# Shaping a minibinder for a cellobiose-specific IIA component

The target is the cellobiose-specific IIA component of a Bacillota phosphotransferase system (PTS), which couples sugar uptake to phosphorylation. Its binding site is a helical surface where nonpolar side chains lie among acidic and basic ones.

Target sequence: MDINNFNEDDYSEMLMGMIVNGGEARDNALKAIQAAKKGNFEEADELLKNCDETLLEAHQIQTAMIQSEINGEYIPMMSMMVHAQDILMDAMAIKDMAVEFVELYKRL

Starting minibinder, 86 residues: MSPKARKYMKFAKRLEKQTDSAVSTLRTGEGSKQLNLFQLVDLKISLEFLYQLHVKKGGPGNNPELNRLIKRLIKRAEDSYNYYKQ

Co-folded model of the target and the binder:
């Protein structure tokens, strides 16, 4: 463990970044399903594109944290980190399903 | 406003959009009521985390406008949860 390299401000900001991006991605994916249900397919496609962008940002943060731990940096396991990971995983799963639901509505 | 306060204001505005979305969905009755209630709880927790991050790290740069926004959003999420949980 390398306590001297830990920056609590950077860590907390990374977690907030994951939470905000993951939450936005989840919201956009859910909205994409609703837009497609109403026949608004251009809106649904744009929402899924925005979802991809925010998921990429959140995943890059997660990857950077994991790489730092592999390189020997201290990464504390705390409830807010678990919360951020949960939001990100939910958003990824919902986005995958939203892609399928939008495609389904386009064929109905 | 400081670079950190500006960054945190952007976070707060993005969480505001998500809070408004959850409240709107509950109002219209679209989707799962339980899922959107959970989302309001998640948003309240996220806003509380942002508030502590801003107050704890802001020091002399603590921004009163940002504090008011975060507190307002926490109250909105909490009030909406209590209203729709019935």

All structures and binding effects described here are computed, and none is measured. Each mutant is compared with the parent sequence, meaning the best design so far. Mutations are always in the binder.

## The charged edges

Q: Binder loop residue Glu30 forms a salt bridge with target Lys38. What does p.Glu30Gln do?

A: It is predicted to be tolerated, and the parent sequence stays. Gln30 hydrogen-bonds to target Gln34, while binder Asp42 loses its salt bridge to target Arg26. The loop's charge pair probably contributes little.

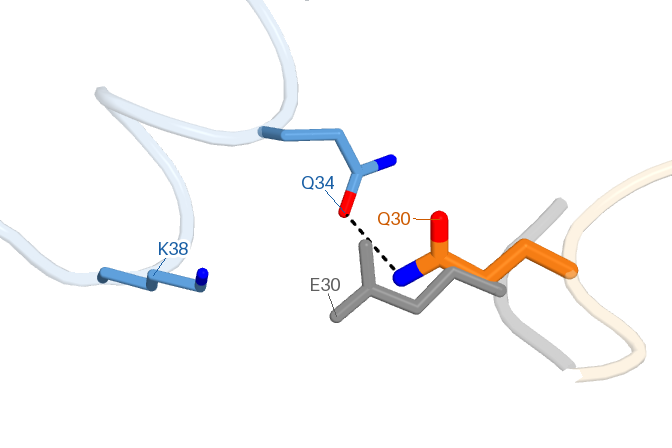
Close-up of p.Glu30Gln, with the old side chain gray, the new one orange, and target Gln34 and Lys38 blue. Here and below, any dashes link polar atoms that lie close in one sampled model; a bond that most other predictions lack is treated as absent in the text.

Q: What follows from p.Lys4Asn, which replaces a helix 1 lysine paired with target Glu13?

A: Predicted binding is about the same, so the mutation is not kept. Asn4 only grazes Glu13, but binder Lys56 and Lys57 gain salt bridges to target Asp9 and Glu13, respectively, which may compensate.

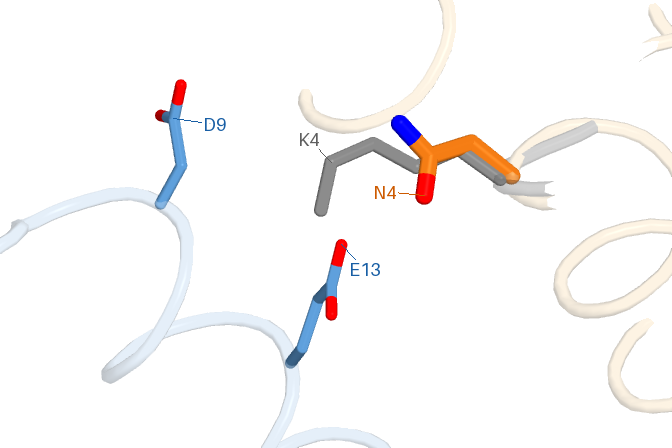
The p.Lys4Asn site with target Asp9 and Glu13.

## Helix 1 and the nonpolar patch

Q: Binder Phe11 rests on target Met16, Gly17 and Val20, while Lys57 in helix 2 pairs with target Glu8 and leans on Asp9. How does p.Phe11Gly/p.Lys57His fare?

A: Predicted binding is weaker, and the pair is dropped. Gly11 scarcely reaches Val20, while His57 touches and hydrogen-bonds to Asp9. Trading an aromatic ring for flexible glycine is a plausible cause, though the mutations are not separated.

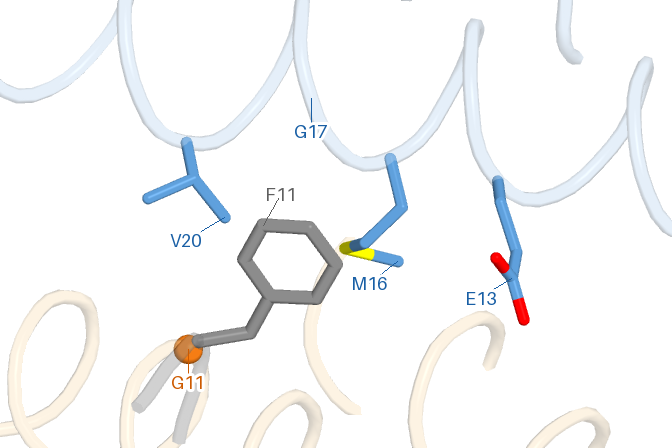
The p.Phe11Gly site with target Glu13, Met16, Gly17 and Val20.

Q: Binder Leu15 sits against target Val20. What happens with p.Leu15Ala?

A: This is expected to reduce affinity, so leucine stays. The mutant cannot be placed reliably on the target, leaving its contacts unknown. Alanine may be too short to cover Val20.

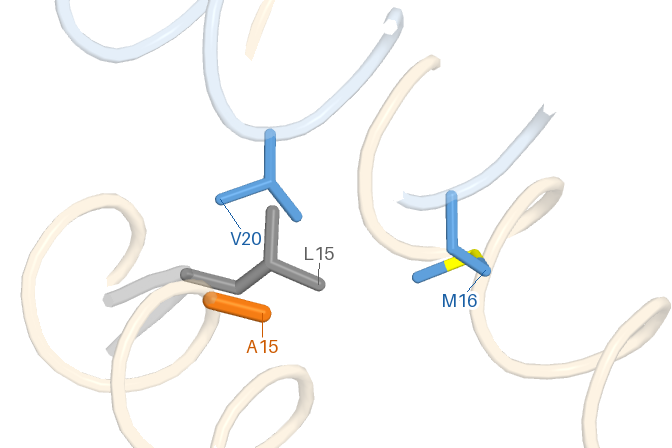
The p.Leu15Ala site with target Met16 and Val20.

Q: What about p.Phe11Trp, which changes the ring lying over target Met16, Gly17 and Val20?

A: Predicted binding is stronger, and Trp11 joins the parent sequence. It keeps those contacts and also reaches target Glu13. Because Gly17 has no side chain, it probably leaves room for the broader ring to bury more surface.

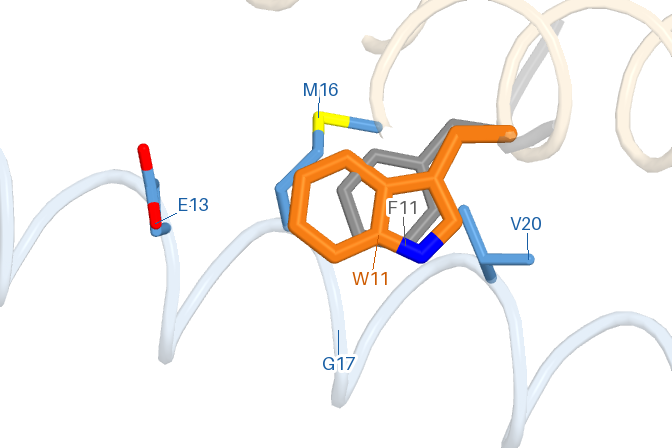
The p.Phe11Trp site with target Glu13, Met16, Gly17 and Val20.

## Around the rim

Q: Binder Lys4 lies against target Glu13 and pairs with its charge. What is the effect of p.Lys4Ile?

A: Expected affinity hardly moves, and Lys4 remains. Ile4 makes no lasting target contact. As with asparagine, the salt bridge seems dispensable, perhaps because binder Lys7 and Tyr8 also engage Glu13.

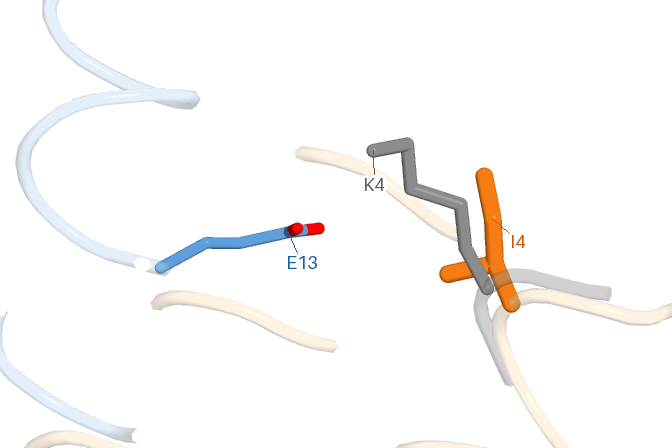
The p.Lys4Ile site with target Glu13.

Q: In helix 2, binder Lys56 forms a salt bridge with target Asp9. How does p.Lys56Arg compare?

A: The swap is predicted to be tolerated and is not carried forward. Arg56 makes the same bridge, suggesting that either positive side chain serves.

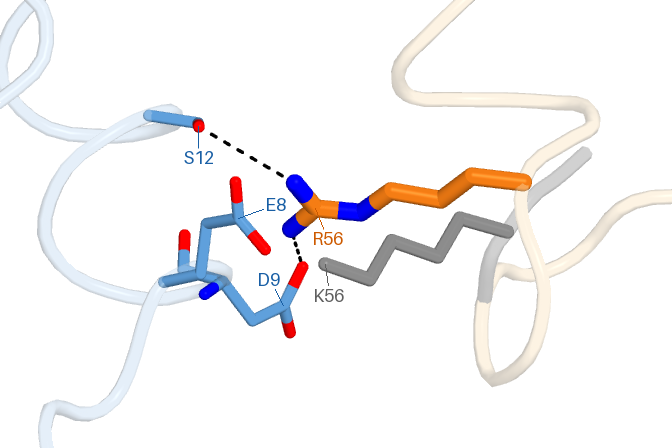
The p.Lys56Arg site with target Glu8, Asp9 and Ser12.

Q: What does p.Glu30Thr do to the loop position that pairs with target Lys38?

A: Predicted binding is essentially unchanged, and the parent sequence stands. Thr30 gives up the bridge and just brushes target Gln34. Charge pairs exposed to water often add little, which would fit both replacements here.

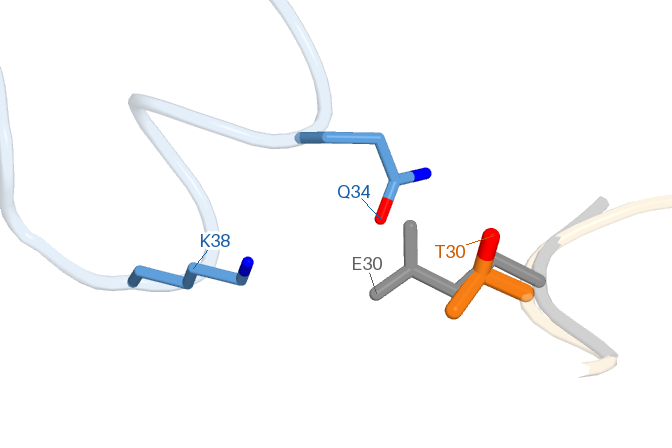
The p.Glu30Thr site with target Gln34 and Lys38.

Q: Binder Lys17 in helix 1 has no steady target partner, while Lys57 now touches target Asp9 and forms a salt bridge with it. What comes of p.Lys17Ala/p.Lys57Leu?

A: The pair is predicted to be advantageous, and both enter the parent sequence. Ala17 grazes target Asp27, and Leu57 holds no lasting contact. Elsewhere, binder Gln39 gains a hydrogen bond to target Arg26, and binder Leu53 settles against target Met16. The new side chains' own contacts do not explain the result, and neither can be credited alone.

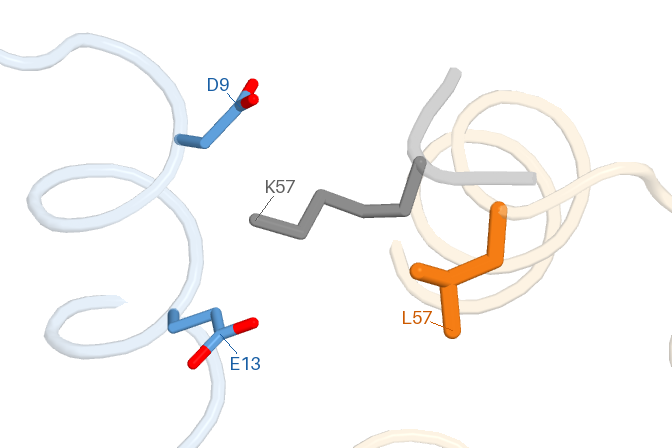
The p.Lys57Leu site with target Asp9 and Glu13.

## Along both helices

Q: Binder Lys4 pairs with target Glu13, and Ser46 in helix 2 lightly touches target Met16, Ile19, His83 and Ile87. How does p.Lys4Glu/p.Ser46Met perform?

A: It is predicted to be damaging and is set aside. Glu4 hardly contacts Glu13, Met46 presses on Ile19, and binder Gln39 loses its hydrogen bond to target Arg26. Charge repulsion at position 4, crowding at position 46, or both could be responsible.

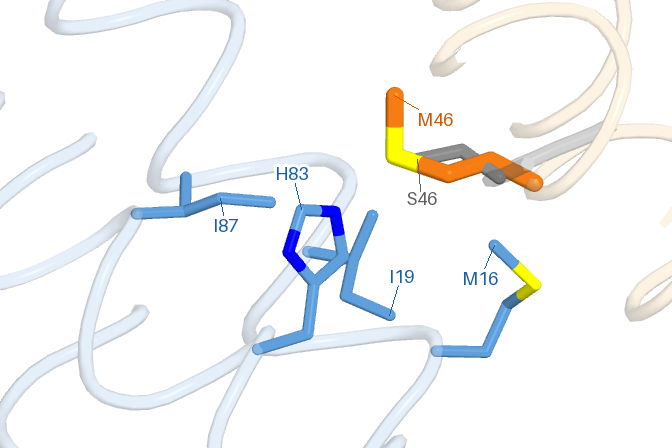
The p.Ser46Met site with target Met16, Ile19, His83 and Ile87.

Q: Binder Lys13 in helix 1 makes no persistent target contact. What does p.Lys13Arg bring?

A: Modelled affinity stays about level, and lysine is retained. Arg13 finds no partner either, so this position probably lies outside the interface.

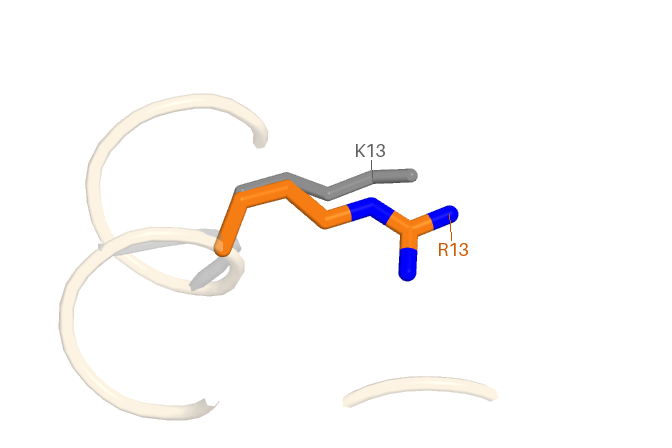
The p.Lys13Arg site, with no target residue near enough to draw.

Q: Binder Ser46 skims target Met16, Ile19, His83 and Ile87, while Phe49 nestles among target Ser12, Leu15, Met16, Ile19 and Met80. What results from p.Ser46Glu/p.Phe49Lys?

A: Predicted binding is weaker, so neither is kept. Glu46 contacts Ile19 and His83, hydrogen-bonding to the latter. Lys49 hydrogen-bonds to Ser12 and touches Met16 and Met80, but leaves Leu15 and Ile19. The new bonds probably cannot repay losing the ring and placing charges on a largely nonpolar surface.

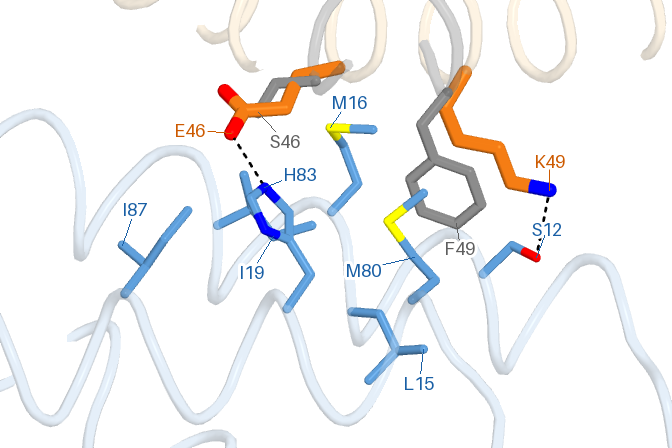
The p.Ser46Glu/p.Phe49Lys sites with target Ser12, Leu15, Met16, Ile19, Met80, His83 and Ile87.

Q: Further along helix 2, binder Leu53 lies on target Ser12 and Met16. What happens with p.Leu53Glu?

A: The mutation is expected to reduce affinity and is discarded. Glu53 hydrogen-bonds to Ser12 but leaves Met16 and sits near target Asp9, which loses its salt bridge to binder Lys56. Repulsion between the acids and lost nonpolar contact are likely causes.

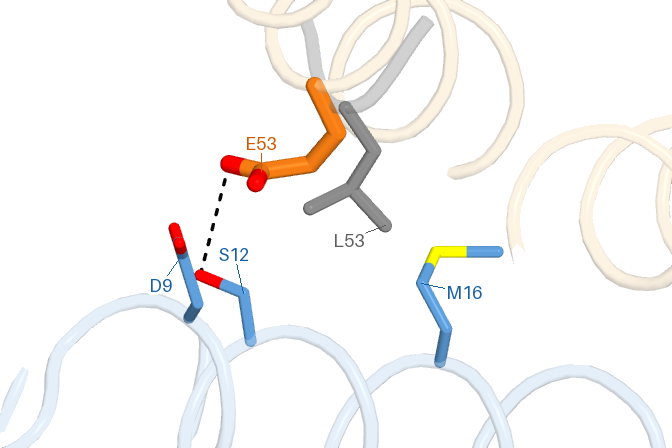
The p.Leu53Glu site with target Asp9, Ser12 and Met16.

Q: Binder Trp11 covers target Glu13, Met16, Gly17 and Val20, and Ser46 just reaches target Met16, Ile19, His83 and Ile87. How does p.Trp11Asn/p.Ser46Val fare?

A: The combination is predicted to be damaging, leaving the parent sequence in place. Asn11 keeps only Met16 and Val20. Val46 meets Met16 and Ile19, while binder Phe49 loses contact with Ile19. The missing ring may be to blame, although valine, which suits helices poorly, could contribute.

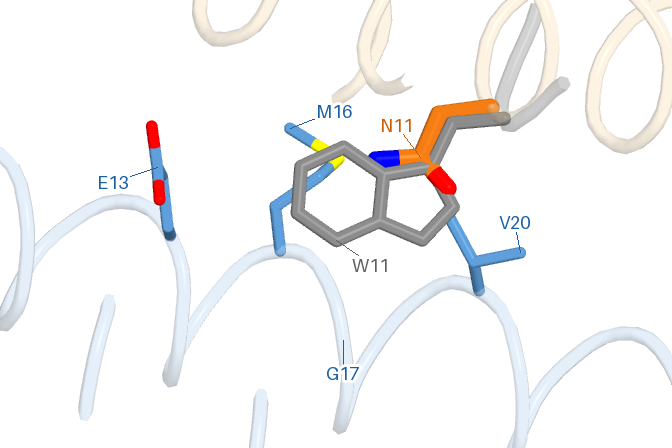
The p.Trp11Asn site with target Glu13, Met16, Gly17 and Val20.

## The start of helix 2

Q: Binder Phe38 has no stable contact with the target. What does p.Phe38Lys do?

A: Predicted binding is far stronger, and this mutant becomes the parent sequence. Binder Lys38 forms a salt bridge with target Asp90, despite lying near positive target Arg26. Binder Asp42 gains a salt bridge to Arg26, a backbone hydrogen bond with target His83 and contact with target Ile87, while binder Ser21 loses a hydrogen bond to target Lys31. The lysine plausibly completes a network of opposite charges that seats this end of the helix.

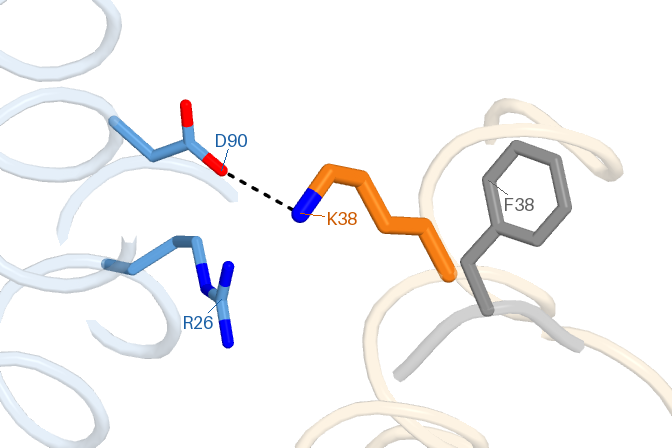
The p.Phe38Lys site with target Arg26 and Asp90.

Q: Binder Gln39 leans on target Arg26. Binder Asp42 pairs with that arginine, contacts target His83 and Ile87, and lies near target Asp90. What is the effect of p.Gln39Glu/p.Asp42Ile?

A: Together they are expected to reduce affinity, and neither is adopted. Glu39 forms a salt bridge with Arg26. Ile42 still touches His83 and Ile87 but lacks the aspartate's salt bridge and backbone hydrogen bond. Moving the acid may disrupt the polar network, though neither mutation is tested alone.

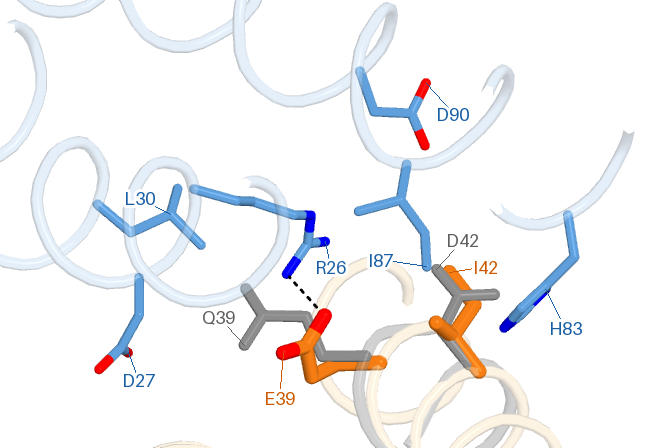
The p.Gln39Glu/p.Asp42Ile sites with target Arg26, Asp27, Leu30, His83, Ile87 and Asp90.

## The whole interface

The best design carries p.Phe11Trp/p.Lys17Ala/p.Phe38Lys/p.Lys57Leu. Its predicted binding is far stronger than that of the starting design, and its interface is modelled with confidence.

Final sequence: MSPKARKYMKWAKRLEAQTDSAVSTLRTGEGSKQLNLKQLVDLKISLEFLYQLHVKLGGPGNNPELNRLIKRLIKRAEDSYNYYKQ

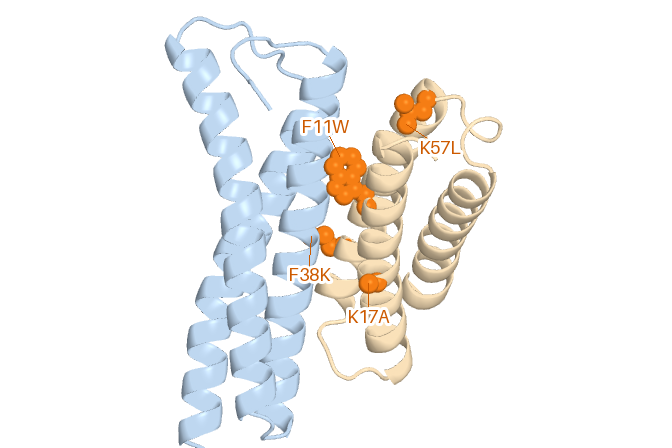
The final complex, with the target pale blue, the binder pale orange, and side chains that differ from the start as orange spheres.

The predictions favor nonpolar cover over target Met16, Gly17, Ile19 and Val20: tryptophan at binder position 11, leucines at 15 and 53, and probably phenylalanine at 49. They strongly favor lysine over phenylalanine at binder position 38, facing target Asp90, with binder Asp42 nearby to engage target Arg26 and His83. Binder Lys7, Tyr8, Arg14, Gln18 and Ser21 supply polar contacts whose importance is untested.

Binder positions 4 and 30 accept the neutral replacements tried, 13 and 56 accept arginine, and Ala17 and Leu57 are favored as a pair. The predictions argue against shrinking positions 11 or 15 and against an acid at 53, near target Asp9. They also suggest keeping position 46 small and 49 uncharged, though that evidence comes only from combined mutations.